Engineer: The target is a DUF218 domain-containing protein from Thioclava.

Target sequence: MSTILILGAAVWPDGRPSPALERRTAHALSLWRAGAGSRIVCCGGLGRHAPSEAEVMARLLQEAGVPAEAILREERSTSTYENIAFARACLAEPRVVIVTDPYHAPRAVVIARRLGLEPRADCPDHRASPKARAREGFAWIKLGWWLLRGAPAP

Starting minibinder: QKKKKKVTFQELLDLFDEFMEEYFGEDDDDDDDPIDSRETFRKFMRFMKEKGEGLEFPVDNPDMRLFKRLYGLIFGDPDEFEKEFEKWIESQ

Predicted starting complex, target first:
């Protein structure tokens, strides 16, 4: 049985989920209802606005009827690497289903494999904005630097 | 006195990461407008002046050359970025 791993996205002012956070959480909920995993790990610490990204996702899932014992919060992370690395400490098995946006998923899978997990991505439909594409391009440069030089993981 | 050190590629990545957080924030990700590469570049140069205290940004530094090329590939024109950066250095 795989664990569903939801990667963090912004929390907007007053604790509202950003559209990215909301769509990732909704997609993970549909996977859980379909039996894709027995547990959901919500990843993401405090960003610009309280509460943590993980807390917002966990609340949405509980409000939708997911039992509290199926939900784990990872609230320390501030990067994709940390999302996955800290979530790994909560896992009994290496098989994970990573839920994030489609344009972000390949980088997340590379990180998860390097950390010893057995990932697959399952993402909602969403097209990257120009800013999201630029941000992801830069993130790949940072990952390449990390893989080649042993620099701190992004 | 002469406390400046040559910037490394890692330090450039860190500076640019901080810049991206400040200027592109999560709230801007919903915007489908094209990126104005010239304006973004000018903002980053100002950011480097403000945040890069104690660092030297030499034109011939291999780490600088690598960063400029990768920046230009993401944002459209590495040769234009190089020219604008050289102007910025000379104006300091």
């Amino acid at each position: 049985m795989s664990t569903i791993l939801i990667l963090g996205a912004a929390v907007w002012p007053d604790g509202r989920p950003s559209p990215a956070l909301e769509r990732r959480t909704a997609h993970a909920l549909s996977l859980w209802r379909a039996g894709a995993g027995s547990r959901i790990v919500c990843c993401g610490g405090l960003g610009r606005h309280a509460p943590s990204e993980a807390e917002v996702m966990a609340r949405l899932l509980q409000e939708a009827g997911v039992p509290a014992e199926a939900i784990l919060r990872e609230e320390r992370s501030t990067s994709t690497y940390e999302n996955i690395a800290f979530a790994r400490a909560c896992l009994a098995e290496p098989r994970v289903v990573i839920v994030t946006d489609p344009y972000h998923a390949p980088r997340a899978v590379v990180i998860a494999r390097r950390l010893g997990l057995e990932p697959r991505a399952d993402c909602p439909d969403h097209r990257a904005s120009p800013k999201a594409r630029a941000r992801e391009g830069f993130a790949w440069i940072k990952l390449g630097w990390w893989l080649l030089r042993g620099a701190p993981a992004p | 006195q002469k406390k400046k050190k040559k910037v490394t590629f890692q330090e450039l990545l860190d500076l640019f990461d901080e810049f991206m957080e400040e200027y592109f924030g999560e709230d801007d990700d919903d915007d489908d407008d094209p990126i104005d590469s010239r304006e973004t570049f000018r903002k980053f140069m100002r950011f480097m002046k403000e945040k890069g205290e104690g660092l030297e940004f030499p034109v011939d530094n291999p780490d600088m050359r690598l960063f400029k090329r990768l920046y230009g590939l993401i944002f459209g024109d590495p040769d234009e970025f190089e020219k604008e950066f050289e102007k910025w250095i000379e104006s300091q």

Analyst: All structures and binding effects here are predictions from evaluating modelled interfaces, not measurements.

Engineer: The first step mutates the starting binder, our reference, with Glu21Asp/Ile74Thr. What happens?

Analyst: It ranks far worse, with no reliable pose. In the reference, Glu21 makes a backbone hydrogen bond with target Arg48, and Ile74, in binder helix 3, rests against target Ala134, Gly137, Phe138 and Ile141. Smaller, polar threonine probably suits that nonpolar patch poorly, though either mutation could be responsible.

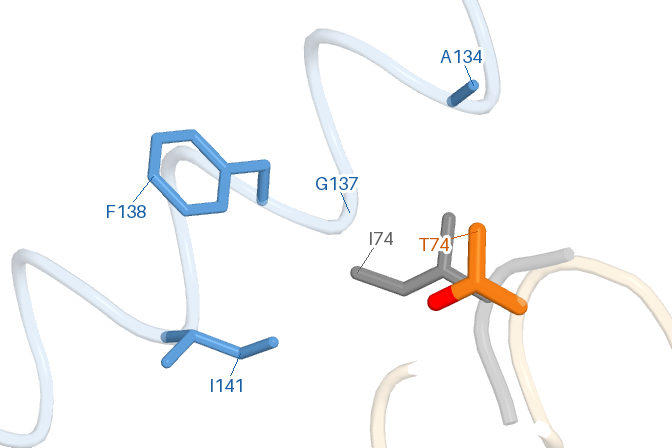
Ile74Thr on the earlier pose near target Ala134, Gly137, Phe138 and Ile141, with the old side chain gray, the new orange and target residues blue. Here and below, any dashes link polar atoms that lie close in one sampled model; the text follows the consensus of the predictions, so the two can differ.

Engineer: What about Phe9Tyr/Phe16Glu/Glu26Tyr/Leu70Phe?

Analyst: The predicted effect is strongly negative, and the placement is uncertain. Binder Phe9, Phe16 and Leu70 originally meet target Trp145, Phe138 and Ile141 respectively, while Glu26 has no regular partner. Putting a charge beside Phe138 is one plausible cost.

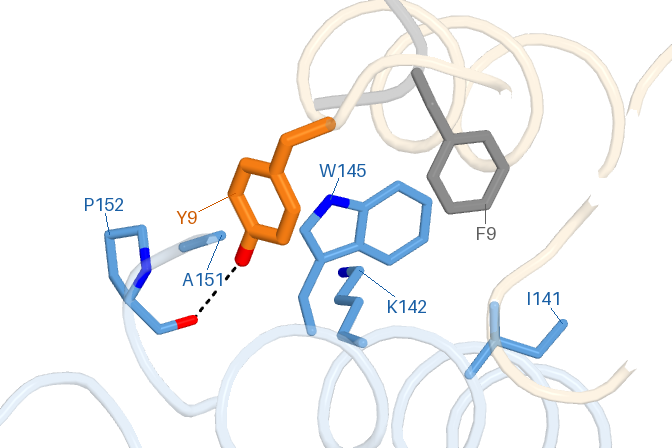
Phe9Tyr with target Ile141, Lys142, Trp145, Ala151 and Pro152.

Engineer: And Gly25Ile/Phe67His?

Analyst: That pair ranks far worse and yields no dependable complex. Binder Gly25 only grazes target Arg48 and Arg135, and Phe67 has no consistent target contact, so lost contacts explain little. The loop may need glycine's flexibility, or Phe67 may support the binder's fold.

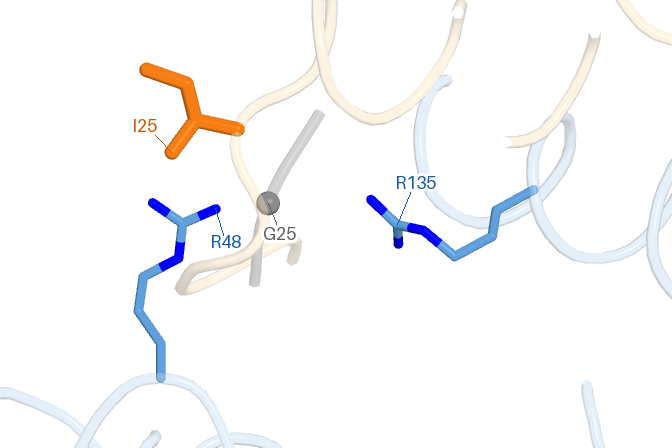
Gly25Ile beside target Arg48 and Arg135.

Engineer: How does Glu26Ile/Phe67Leu compare?

Analyst: It is expected to reduce affinity. Neither original residue engages the target steadily, and their replacements merely brush target Ala10 and Ile141. Binder Phe75 loses target Ala134, while binder Met20 gains target Phe138. These mixed changes leave the cause unclear.

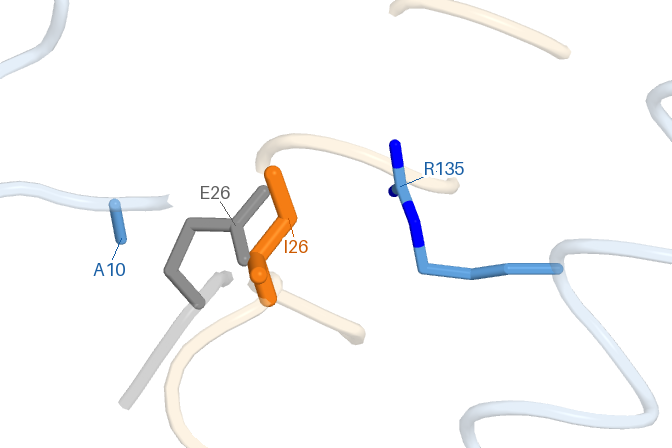
Glu26Ile with target Ala10 and Arg135.

Engineer: What does Phe16Leu/Asp17Asn/Asp29Tyr/Asp31Pro do?

Analyst: It ranks far worse, without a trustworthy pose. The mutations remove the charges behind salt bridges from binder Asp17 to target Lys142 and from binder Asp29 to target Arg135. They also shrink a partner of target Phe138 and stiffen the loop with proline. Any of these could contribute.

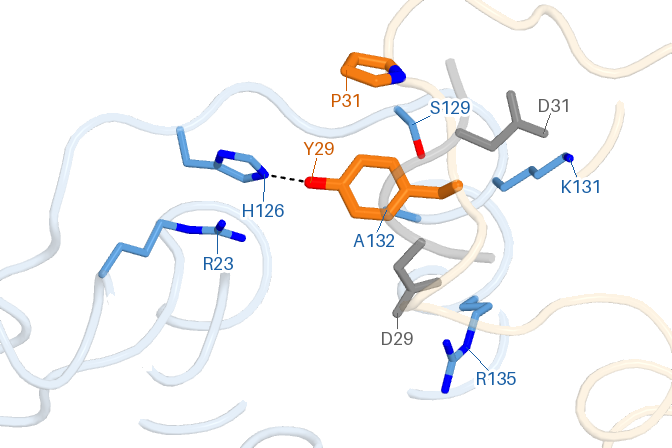
Asp29Tyr/Asp31Pro near target Arg23, Ser129, Lys131 and Arg135.

Engineer: Next is Phe9Leu/Glu26Asp/Asp33Asn/Ile35Gln.

Analyst: The predicted effect is strongly negative, and no clear binding mode emerges. In the reference, Phe9 lies against target Trp145 and Ile35 against target Pro130 and Lys131, while the acidic pair has little contact. Polar glutamine may replace isoleucine poorly there, but its effect isn't isolated.

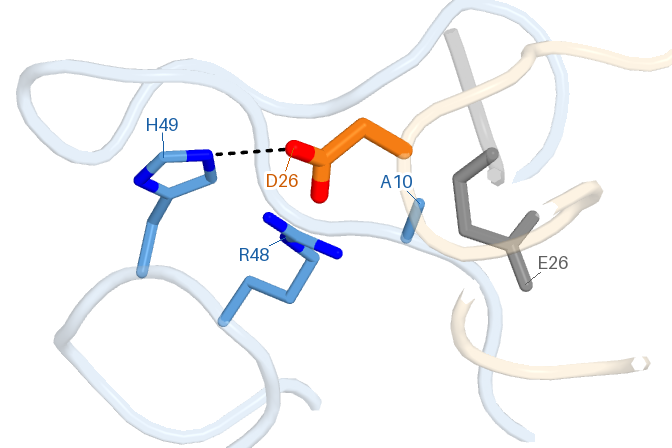
Glu26Asp near target Ala10, Arg48 and His49.

Engineer: What about Phe81Leu/Glu82Met, in binder helix 4?

Analyst: This is expected to enhance affinity, and it becomes the reference. Neither position had a steady target contact. Now Leu81 nestles against target Gly137 and Ile141, and Met82 reaches target Tyr103, Glu136, Gly137 and Trp140. Binder Asp79 also gains a salt bridge to target Arg133, and binder Phe85 meets target Trp140 and Ile141. Glycine has no side chain, so it plausibly leaves room for these nonpolar groups to bring helix 4 into the interface.

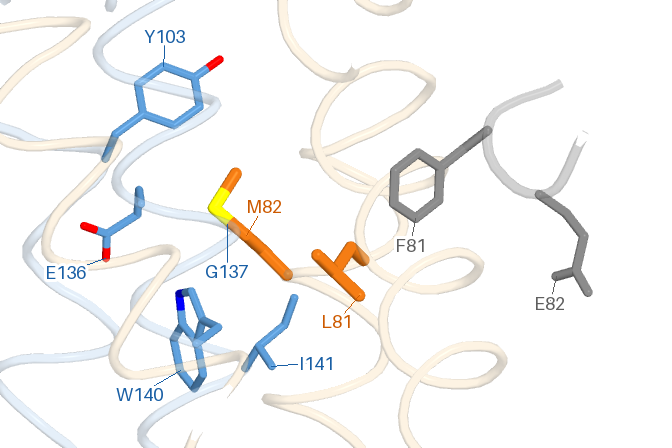
Phe81Leu/Glu82Met, with the old binder overlaid on the new pose, at target Tyr103, Glu136, Gly137, Trp140 and Ile141.

Engineer: From there, how does Phe9Ile/Asp32Asn/Met82Leu/Glu86Tyr fare?

Analyst: It ranks far worse, and its pose is unresolved. Asparagine cannot keep binder Asp32's salt bridge to target Arg127, and branched leucine may lack Met82's reach. The partners of target Trp145 and Trp140 at binder positions 9 and 86 change too, so the cause stays open.

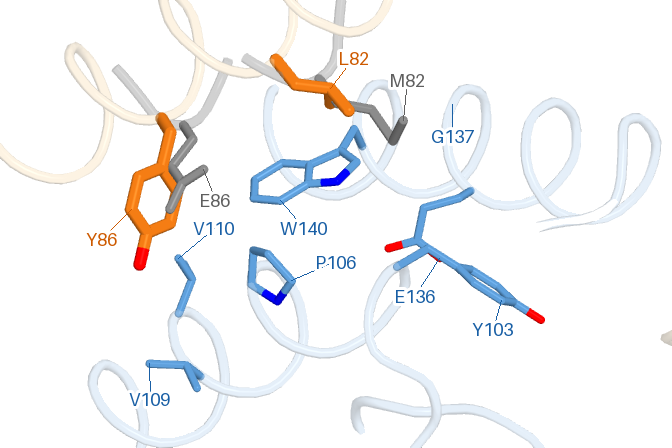
Met82Leu/Glu86Tyr near target Tyr103, Glu136, Gly137 and Trp140.

Engineer: And Phe9Asp/Phe16Leu?

Analyst: A large reduction in affinity is expected, and the pose shifts. Binder position 9 leaves target Trp145 for Ala151 and a salt bridge with Arg149, while position 16 moves from target Phe138 to Lys142. Binder Leu13 and Asp17 also lose Phe138. The new charge pair apparently cannot compensate for helix 1 slipping off that ring.

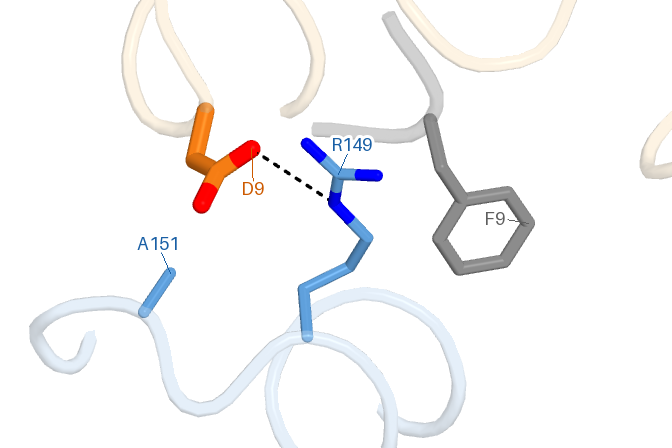
Phe9Asp, with the old binder overlaid on the new pose, beside target Arg149 and Ala151.

Engineer: What comes of Phe9Trp/Leu13Val/Phe24Tyr/Asp79Met?

Analyst: The variant ranks far worse, with no credible placement. It alters the binder residues against target Trp145, Phe138, Lys131 and Arg135, and removes the charge paired with target Arg133. Valine's shorter reach and the missing salt bridge are both possible causes.

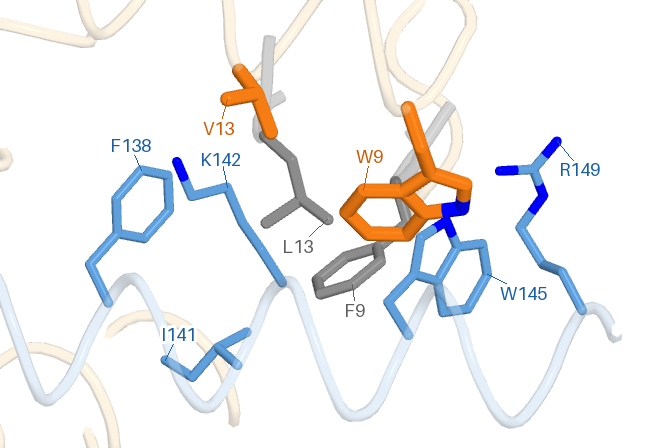
Phe9Trp/Leu13Val on the earlier pose near target Phe138, Ile141 and Trp145.

Engineer: How about Phe9Tyr/Asp28Glu?

Analyst: The predicted effect is strongly negative, although both positions keep their partners, target Trp145 and Trp12 respectively. Elsewhere, binder Phe24 loses its backbone hydrogen bond with target Arg135, and binder Met82 loses target Glu136 and Gly137. The local contacts don't explain so large a drop.

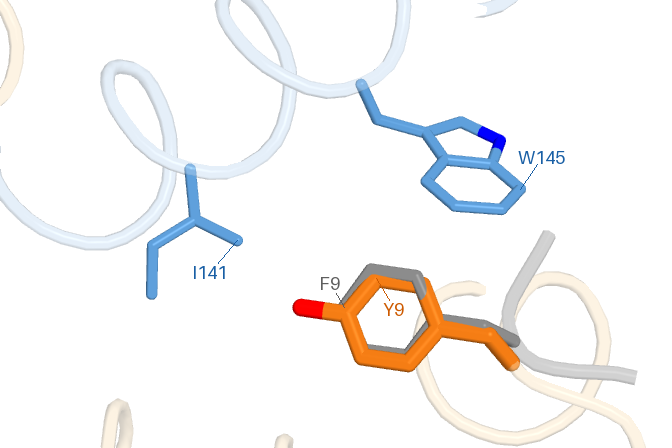
Phe9Tyr with target Ile141 and Trp145.

Engineer: What is the result of Asp29Pro/Asp32Asn/Ile35Thr/Pro78Ile?

Analyst: It ranks far worse and cannot be placed reliably. Binder Asp29 and Pro78 make only glancing contacts in the reference, but Asp32 pairs with target Arg127 and Ile35 leans on target Pro130 and Lys131. Disrupting those could matter, as could the backbone effects of adding and removing proline.

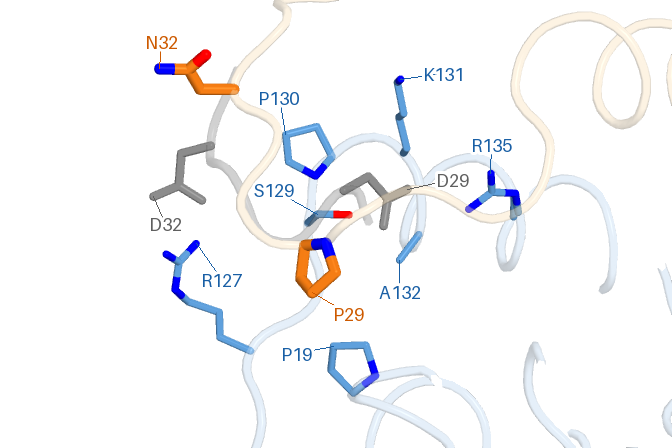
Asp29Pro/Asp32Asn on the earlier pose near target Arg127, Ser129, Pro130 and Lys131.

Engineer: And Glu21Asn/Asp29Glu?

Analyst: The predicted effect is roughly neutral, so the reference stays. Asn21 gives up the backbone hydrogen bond with target Arg48. Glu29, in place of a faint contact with target Lys131, forms a salt bridge with target Arg23 but approaches the like-charged target Asp101. The gains and costs may cancel.

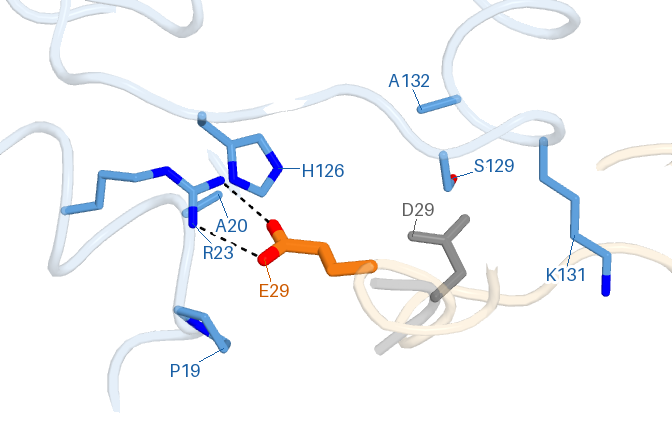
Asp29Glu near target Arg23, His126, Ser129 and Lys131.

Engineer: Where does Leu13Tyr/Phe16Leu/Asp31Glu/Asp79Phe land?

Analyst: It ranks worse, in a shifted pose. Tyr13 leaves target Phe138 and extends to hydrogen-bond with the backbone of target Pro152. Leu16 keeps target Phe138 and adds Lys142 and Trp145, while position 31 remains marginal. Phe79 trades the salt bridge with target Arg133 for contact with Pro106. The new contacts seem not to repay those displaced.

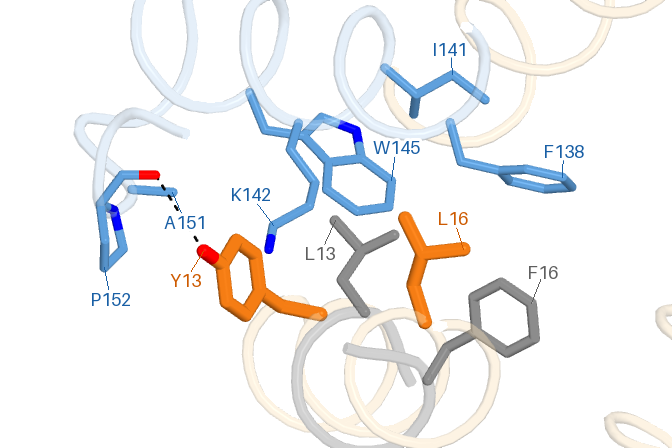
Leu13Tyr/Phe16Leu with target Phe138, Lys142, Trp145 and Pro152.

Engineer: What about Leu13Val/Asp17Leu?

Analyst: It is expected to reduce affinity sharply. Binder Leu13 sits against target Phe138 and Trp145, whereas the shorter valine only skims the surface. Leu17 still touches target Phe138 and Lys142 but cannot form a salt bridge. Binder Asp14 takes over that pairing, yet binder Asp79 loses its own with target Arg133, suggesting a wider disturbance.

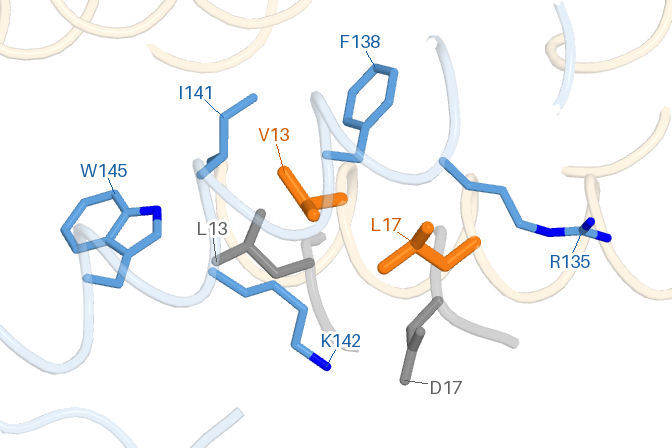
Leu13Val/Asp17Leu near target Phe138, Ile141, Lys142 and Trp145.

Engineer: How does Phe24Trp/Phe85Met/Glu86His/Trp88Phe do?

Analyst: The predicted effect is positive, making this the new reference. Trp24 keeps target Lys131 and Arg135 and adds Ala134, though the backbone hydrogen bond is gone. Its broader ring may cover their nonpolar portions better. Met85 retains target Trp140 but releases Ile141 and Gly144, His86 stays on target Trp140, and Phe88 on target Leu148. Binder Met20 gains target Phe138, and binder Ile89 gains target Gly144. The credit belongs to the set.

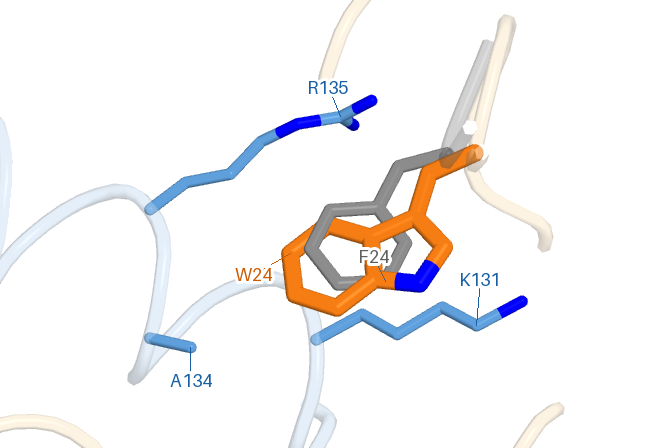
Phe24Trp against target Lys131, Ala134 and Arg135.

Engineer: And Phe9Leu/Phe16Met on top of that?

Analyst: It ranks better and is carried forward. Leu9 and Met16 keep the phenylalanines' partners, target Trp145 and Phe138. Binder Leu13 moves from target Trp145 to Ile141, binder Asp14 pairs with target Lys142, and binder Tyr71 reaches target Phe138, although binder Gln10 loses its hydrogen bond to Trp145. Slimmer nonpolar side chains may let helix 1 settle differently. Phe9Leu also appeared in a much poorer variant, so context matters.

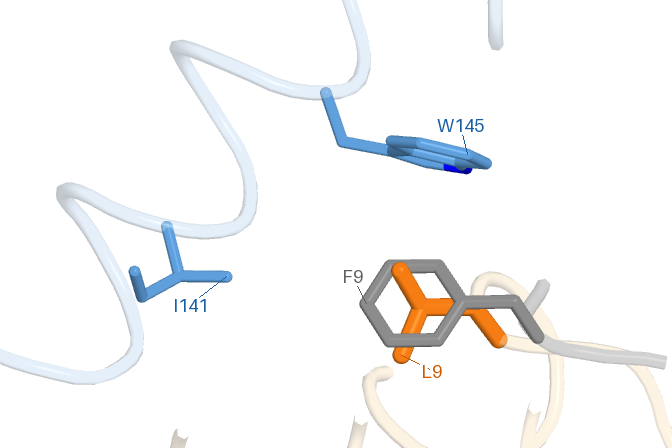
Phe9Leu with target Ile141 and Trp145.

Engineer: What does Tyr71Leu/His86Ile do?

Analyst: Affinity is expected to fall steeply. Leu71 loses tyrosine's contact with target Phe138, while Ile86 still meets target Trp140. Binder Leu13 returns to target Phe138 and Trp145, and the salt bridge from binder Asp14 to target Lys142 disappears. Tyr71's ring may help hold the preceding arrangement, but the mutations aren't separated.

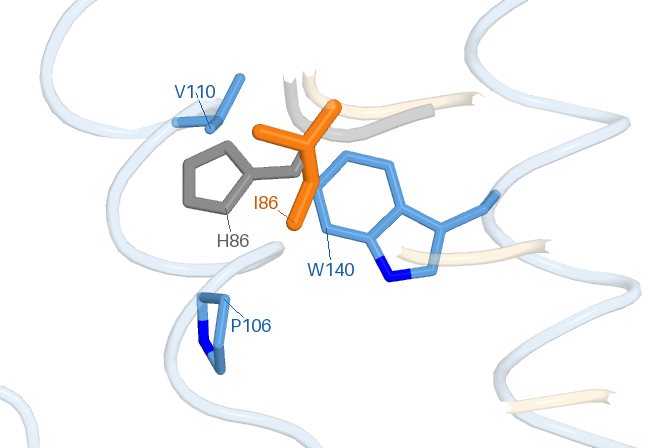
His86Ile near target Pro106, Val110 and Trp140.

Engineer: Which design is best overall?

Analyst: The one carrying Phe9Leu/Phe16Met/Phe24Trp/Phe81Leu/Glu82Met/Phe85Met/Glu86His/Trp88Phe. It ranks far better than the start, and its interface is predicted with confidence.

Final sequence: QKKKKKVTLQELLDLMDEFMEEYWGEDDDDDDDPIDSRETFRKFMRFMKEKGEGLEFPVDNPDMRLFKRLYGLIFGDPDELMKEMHKFIESQ

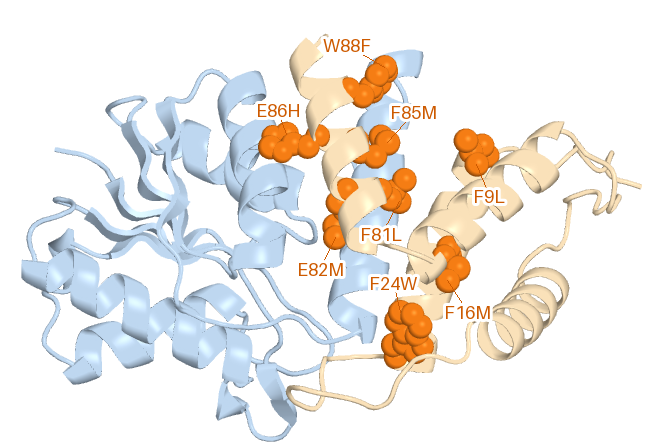
The final complex, with the target pale blue, the binder pale orange and side chains that differ from the start as orange spheres.

Engineer: So what does this target want from a binder?

Analyst: The predictions favor broad nonpolar coverage of the target helix from Pro130 to Leu148. In binder helix 1, that means Leu9 on target Trp145, Leu13 on Ile141, Met16 and Met20 on Phe138, and a large ring at position 24 over Lys131, Ala134 and Arg135. Helix 3 surrounds target Phe138 with Phe67, Tyr71, Ile74 and Phe75. Helix 4 supplies aliphatic Leu81 and Met82 at target Gly137, with Met85, His86 and Ile89 around target Trp140.

At the edges, the predictions favor acidic partners for the target's basic residues: binder Asp14 and Asp17 for Lys142, Glu21 for Arg48, Asp79 for Arg133 and Glu90 for Arg113.

They disfavor variants with charges at binder positions 9 or 16, valine at 13, polar residues at 35 or 74, or replacements for Asp17, Gly25, Tyr71 or Asp79. Since every step combines mutations, these cautions rest on combinations and remain tentative for any single position.